Engineer: The target is a universal stress protein from Halobacteriales: MNNRVLVPVDGSENAWKAFEFAINEHNDDTLVVLYVVNPLEGEYELTGAKKRAKKRSKQIEQEVHDRVAEHNNSVDLQYVTREGRPQEEILAYIDESNIDQVVIGTRGLSGIKRILMGSVTETIVRKASVPVNVI

The starting antibody Fv, numbered sequentially along each chain, is: VH: QVQLQQSGDDLVKPGASVKLSCKASGYTFTKYNIDWIKQRPGQGLEWIGRINTGSGRTYYNEIFKGKATLTVDISSSTAYIQLSSLSSEDSAVYFCARQFNGGPDFAYWGQGTSVTVSS VL: DIQMTQSPASLSASVGETVTITCRTSGDVYSNLAWYQQKQGKSPQLLVYNSNKLLDGVPSRFSGSGSVTQYTLKISSLQPEDFGNYYCQHDTQWPITFGGGTKVEIK

A model of the two together, with the target as the first chain:
């Protein structure tokens, strides 16, 4: 039975570096890529905001596929989405889906050099019920 | 060998509640979630929800919120579903299931419990 | 919700024939798709998971394929024990949904 490795992604460079690491280091495991749609970003109640959120999810999904194809498409992969605050949904997903460990980037969309670990990543490291590998 | 043994069939009156059980054996109960699936006579499968057997956290299909309540008793390795305010729409076979590896892979199913709501 | 549309709704075939069942999804399920067989009065049985992985113990005449929004279950050399209902299922997002089913009858 292969381990299930959760890789949260948000489209940021650090998230993709973590995903690339997981492809290489966990190629015999199942990689579960989780994209959390955050409804607090923008005006999600507007029709345009919902359409942009679906388009972004599709773009993230396609990027996952492209990167797996570049490395060897034999990787056992699942792509899933949730809606909510990233840290809350990532922690909930660990319980939902028998996750054995998390591989996550040091920070998300931040370009702030003086912050070495993003708030989502810090929360996951502190509260996760499974090992967390920060890349 | 993984086994899920469900409670026997029930005939119940409209408006009543029923609690169905699913006893697990052959594996560490708290390592795997339990899902519940509904099947009306001659119809397809409907996912009701999932319970994390270690924490007791539940995740419901929205259409079953208020209808179904999922619980576990870790000491007996048993999952339960309680169905409330029964009506004819609730007459169905109810299955418990466990995933093989945690994806779309329900490899282990109980035998099903038939609930019939009399008019 | 992701809608799961199976076709055909029913089919009849002779022993030895090859049949194909299709599952179309309203959104990309990224191969997070399973196929089940259910015989009358019995629990569903997993055949294929992750779109194309055959569960151990399932006969090799069953195979799954597909990607994005279109997935196929193929039964080569149909046997008398293969009659019953077949369902696809995804697990990409909440809620988990199943297809409406395909009834396979043996002539």
């Amino acid at each position: 039975m292969n381990n299930r490795v959760l890789v949260p992604v948000d489209g940021s460079e650090n998230a993709w570096k973590a995903f690339e690491f997981a492809i290489n280091e966990h190629n015999d495991d199942t990689l579960v890529v989780l994209y959390v749609v955050n409804p607090l970003e923008g005006e999600y109640e507007l029709t345009g905001a919902k359409k942009r959120a679906k388009k972004r999810s599709k773009q993230i999904e396609q990027e996952v596929h492209d990167r797996v194809a570049e490395h060897n498409n034999s990787v056992d992969l699942q792509y899933v989405t949730r809606e909510g605050r990233p840290q809350e949904e990532i922690l909930a997903y660990i319980d939902e889906s028998n996750i054995d460990q998390v591989v996550i980037g040091t920070r998300g969309l931040s370009g702030i050099k003086r912050i070495l670990m993003g708030s989502v990543t810090e929360t996951i490291v502190r509260k996760a019920s499974v090992p967390v590998n920060v890349i | 060998q993984v086994q899920l043994q469900q409670s026997g069939d029930d005939l119940v009156k409209p408006g009543a509640s029923v609690k169905l059980s699913c006893k697990a054996s052959g594996y560490t109960f708290t390592k795997y979630n339990i899902d519940w699936i509904k099947q009306r006579p001659g119809q397809g499968l409907e996912w009701i929800g999932r319970i994390n057997t270690g924490s007791g956290r539940t995740y419901y299909n929205e259409i079953f919120k208020g209808k179904a309540t999922l619980t576990v008793d870790i000491s007996s390795s048993t999952a339960y579903i309680q169905l409330s305010s029964l009506s004819s729409e609730d007459s169905a076979v109810y299955f418990c299931a466990r995933q093989f590896n945690g994806g779309p892979d329900f490899a282990y199913w109980g035998q099903g419990t038939s609930v019939t709501v009399s008019s | 919700d992701i809608q799961m549309t199976q076709s055909p709704a029913s089919l009849s075939a002779s022993v030895g024939e090859t049949v194909t069942i299709t599952c179309r999804t309203s959104g990309d399920v990224y191969s997070n798709l399973a196929w089940y067989q259910q015989k009358q009065g019995k629990s569903p049985q997993l055949l294929v998971y992750n779109s194309n992985k055959l569960l151990d113990g399932v006969p090799s005449r069953f195979s799954g394929s597909g990607s994005v929004t279109q997935y196929t279950l193929k039964i080569s050399s149909l046997q008398p024990e293969d009659f019953g209902n077949y369902y696809c299922q995804h697990d990409t997002q909440w809620p988990i949904t199943f297809g409406g089913g395909t009834k396979v009858e043996i002539k």

Where does it sit?

Analyst: The heavy chain meets the target's N-terminus and the stretch around D95 and E96. The light chain lies against target E61, on a helix, and Q78 and Y79, on a strand. These structures and binding effects may be plausible, but all are computed, not measured.

Engineer: Light-chain Y30, in CDR-L1, rests against target E61 and Y79. Does Y30V strengthen or weaken the complex?

Analyst: It is predicted to weaken it, so tyrosine stays. The variant has no reliable pose, but valine is probably too short to replace the ring between helix and strand.

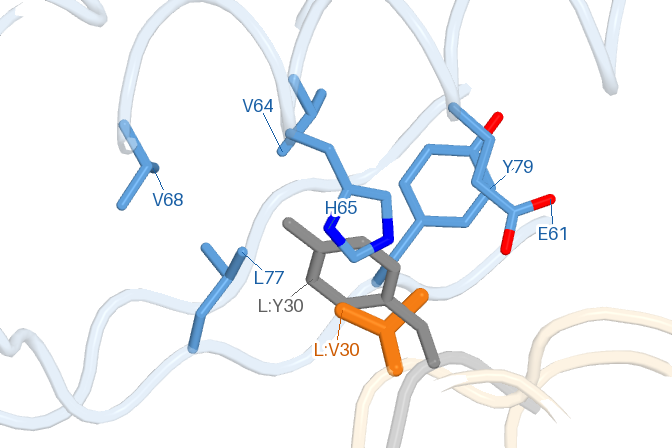
Light-chain Y30V near target E61 and Y79, with the old side chain gray, the new one orange and target residues blue. Throughout, dashed lines are the polar contacts of just the one model drawn; the description keeps to bonds found in a majority of the models.

Engineer: Heavy-chain Y32, in CDR-H1, touches target M1. I'm tempted to drop Y32R from the panel. Would I miss a better binder?

Analyst: Yes, predicted binding is far better, and this becomes the working design. Arginine still touches M1, and also lies against target N98 and hydrogen-bonds to the N2 backbone. Its reach and positive charge likely suit this spot near target D100, despite hydrogen bonds lost elsewhere to T30, S97 and E96.

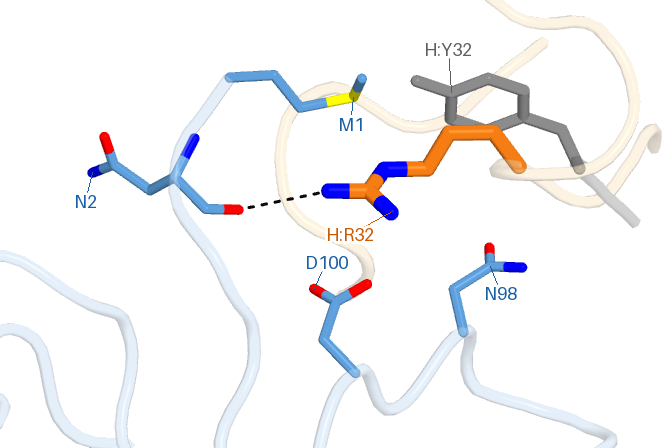
Heavy-chain Y32R with target M1, N2, N98 and D100.

Engineer: Light-chain Q93, in CDR-L3, grazes target R82. What does Q93K do to the strength of the complex?

Analyst: It weakens it greatly in the prediction, so glutamine remains. Lysine finds no lasting partner, and light-chain Y30 loses its contacts with target S57 and E61. A positive charge near R82 may unsettle the light chain's fit.

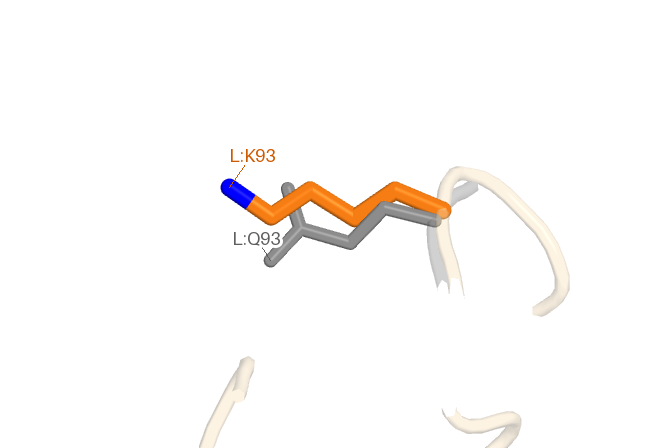
Light-chain Q93K, with the old binder laid onto the new pose and no target residue close enough to draw.

Engineer: Heavy-chain F100, in CDR-H3, has no persistent target contact. Is F100S an improvement or a regression?

Analyst: A predicted improvement, and it joins the working design. Serine makes no lasting contact either, and heavy-chain R32 loses its bond to target N2, so the contacts don't explain the gain.

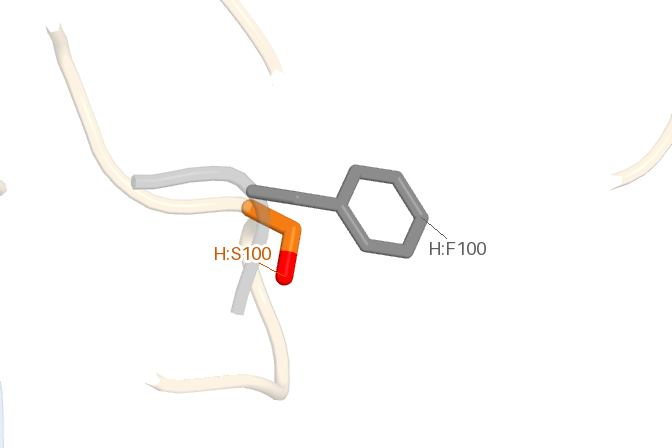
Heavy-chain F100S, with no target residue close enough to draw.

Engineer: Light-chain Y49, in the framework, also lacks a regular partner on the target. Which way does binding move with Y49P?

Analyst: Neither way appreciably, as computed, so tyrosine stays. Proline doesn't engage the target either, which suggests this position contributes little.

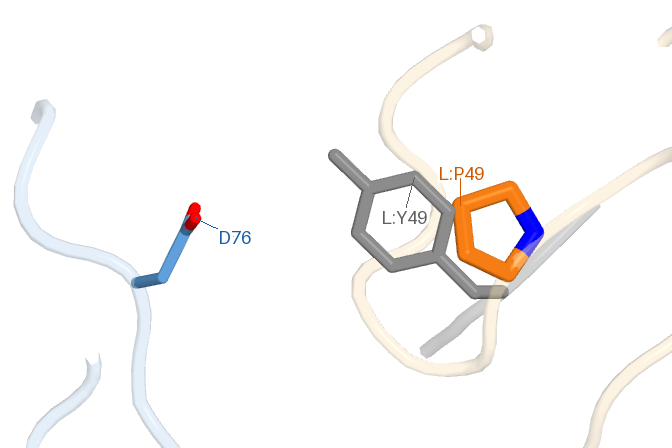
Light-chain Y49P near target D76.

Engineer: Light-chain W94, in CDR-L3, lies against target E96 and hydrogen-bonds to it again in the working design. Does W94P hold on as well?

Analyst: Yes, it is predicted to hold on better, and it is carried forward. Proline only brushes target R82 and E96. It may steady the loop or relieve crowding, but the contacts alone don't account for the result.

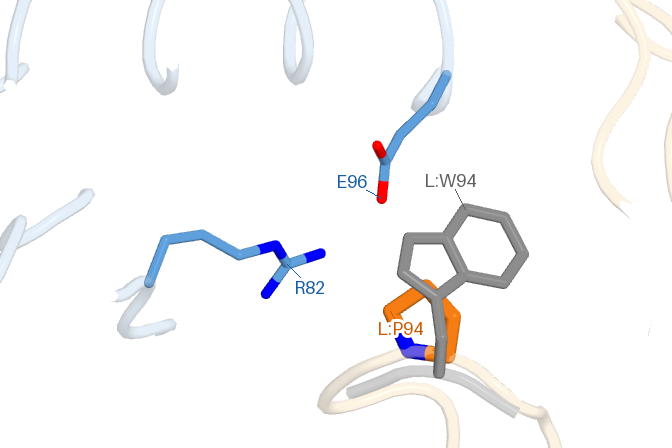
Light-chain W94P with target R82 and E96.

Engineer: The backbone of heavy-chain G102, in CDR-H3, hydrogen-bonds to target R4 and T30. Does G102A strengthen or weaken the complex?

Analyst: Neither, by prediction, so glycine stays. Alanine only skims target R4, T30 and D76, and heavy-chain Q99 loses its bond to target N98. Meanwhile heavy-chain N101 gains hydrogen bonds to target N2 and R4, which may compensate.

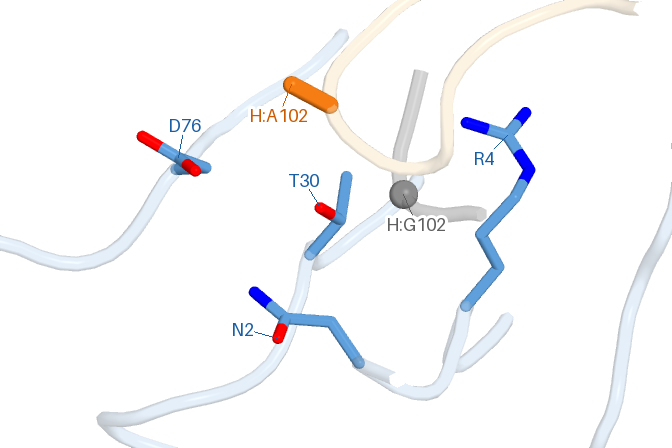
Heavy-chain G102A with target N2, R4, T30 and D76.

Engineer: Heavy-chain K31, in CDR-H1, lightly touches target M1, N98 and D100. Would skipping K31R cost me a better binder?

Analyst: No, expected binding is about the same, and we keep lysine. Arginine forms a salt bridge with target D100, but heavy-chain R32 pairs with that aspartate in the working design, so another partner may add little.

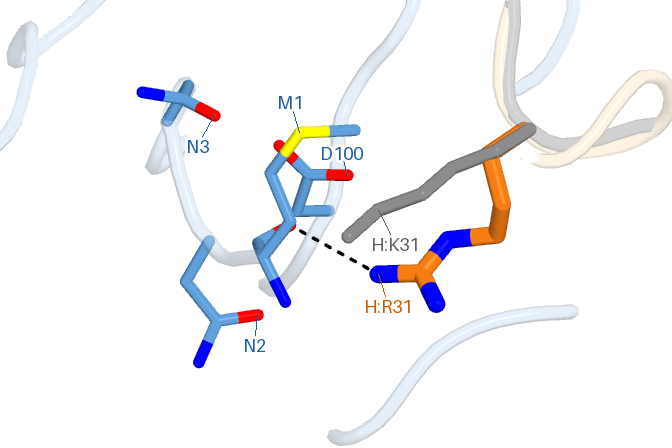
Heavy-chain K31R with target M1, N2, N3 and D100.

Engineer: Light-chain Q93 still grazes target R82. What does Q93K do now that heavy-chain S100 and light-chain P94 are in place?

Analyst: It again weakens the modelled complex sharply and is left out. The pose shifts, and lysine just brushes target E83. Heavy-chain R32 loses target N98 and D100 and ends up near the like-charged R4. Repulsion from R82 could underlie both lysine results.

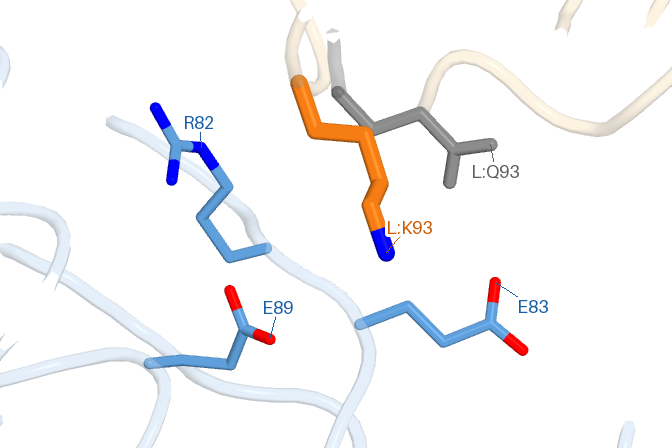
Light-chain Q93K near target R82, E83 and E89, with the old binder laid onto the new pose.

Engineer: Heavy-chain G103, in CDR-H3, makes glancing contact with target R4. Is G103S an improvement or a regression?

Analyst: A predicted regression, so glycine remains. Serine merely skims target R4 and Q78. The loop may need glycine's flexibility or small size here.

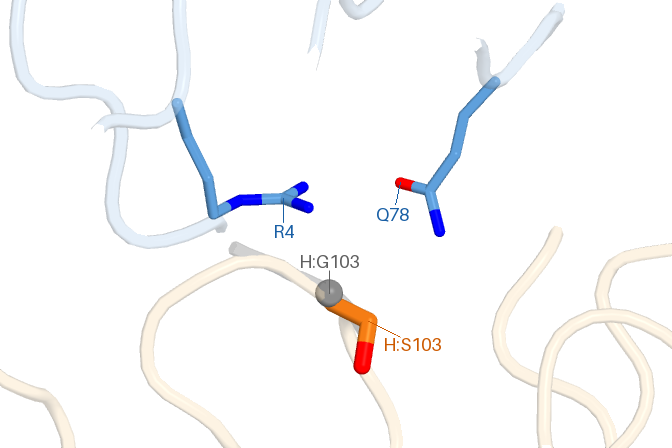
Heavy-chain G103S with target R4 and Q78.

Engineer: Heavy-chain N52, in CDR-H2, hydrogen-bonds to the backbone of target D95. In which direction does N52D move binding?

Analyst: Steeply downward in the prediction, so asparagine stays. No trustworthy pose emerges. Aspartate cannot donate the amide's hydrogen bond and would put negative charge beside target D95 and E96, both plausible causes.

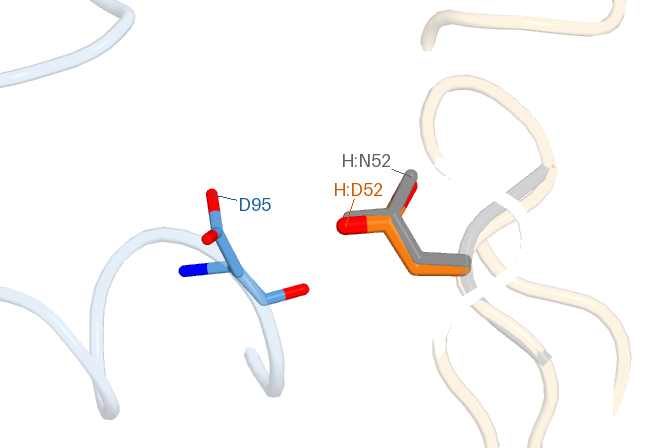
Heavy-chain N52D near target D95, with the variant laid onto the earlier design's pose.

Engineer: Heavy-chain P104, in CDR-H3, sits against target Q78. Does P104L hold on as well?

Analyst: Just as well, as modelled, and the working design is unchanged. Leucine also rests on Q78. The heavy-chain G102 backbone gains a hydrogen bond to that glutamine while light-chain N32 stops packing against it, perhaps an even trade.

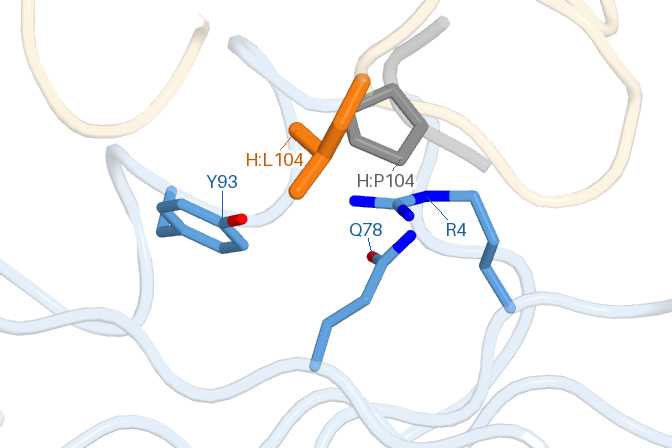
Heavy-chain P104L with target R4, Q78 and Y93.

Engineer: Heavy-chain N33, in CDR-H1, hydrogen-bonds to the backbone of target D95 and E96, and both bonds to and rests on N98. Does N33L strengthen or weaken the complex?

Analyst: It is expected to weaken it, so asparagine is retained. Leucine lies against target E96, S97 and N98 and keeps its backbone bond to N98, but its side chain cannot hydrogen-bond. New bonds from CDR-H2 to target D95 apparently don't make up the loss.

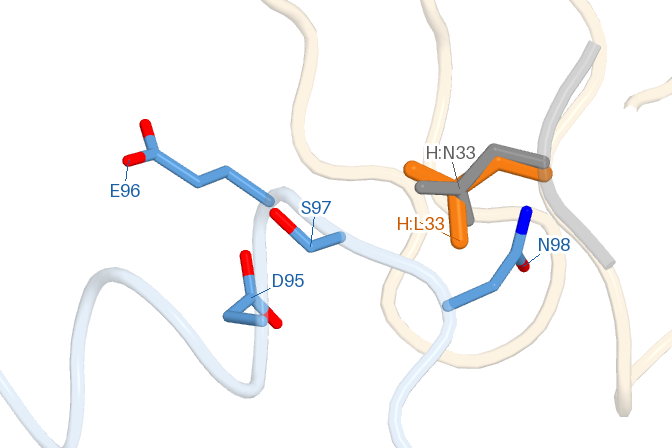
Heavy-chain N33L with target D95, E96, S97 and N98.

Engineer: Light-chain T92, in CDR-L3, hydrogen-bonds through its backbone to target R82. If I drop T92N, do I miss a better binder?

Analyst: No, predicted binding is on par, so threonine stays. Asparagine keeps the bond, and light-chain Y30 gains contact with target K58. The side chain probably matters little because the backbone does the bonding.

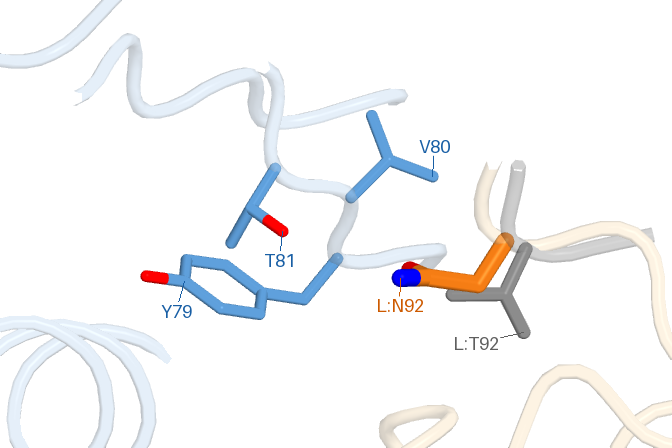
Light-chain T92N with target Y79, V80 and T81.

Engineer: Which design is best overall?

Analyst: The one with heavy-chain Y32R and F100S and light-chain W94P. It is predicted to bind far better than the start, with a confidently modelled interface: VH: QVQLQQSGDDLVKPGASVKLSCKASGYTFTKRNIDWIKQRPGQGLEWIGRINTGSGRTYYNEIFKGKATLTVDISSSTAYIQLSSLSSEDSAVYFCARQSNGGPDFAYWGQGTSVTVSS VL: DIQMTQSPASLSASVGETVTITCRTSGDVYSNLAWYQQKQGKSPQLLVYNSNKLLDGVPSRFSGSGSVTQYTLKISSLQPEDFGNYYCQHDTQPPITFGGGTKVEIK

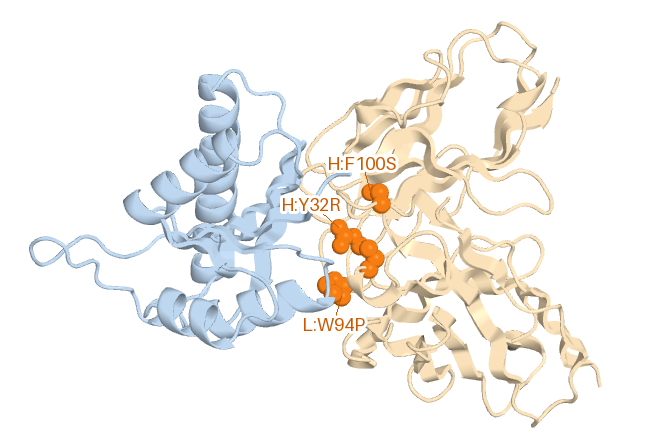
The final complex, with target pale blue, binder pale orange and side chains that differ from the start as orange spheres.

Engineer: So what does this target want from a binder?

Analyst: The predictions favor hydrogen-bond donors and positive charge along target D95 to D100. That means arginine at heavy-chain 32, which ends up against N98 and D100, and asparagines at heavy-chain 33 and 52 for the target backbone. Heavy-chain R50, R57 and Y59 also meet this stretch, though no variant probes them.

Elsewhere they favor tyrosine at light-chain 30, against target E61 and Y79, and glycine at heavy-chain 103. Serine at heavy-chain 100 and proline at light-chain 94 are preferred to the original aromatics, for uncertain reasons. Above all, they argue against aspartate at heavy-chain 52 and lysine at light-chain 93, each of which would sit near a like charge on the target.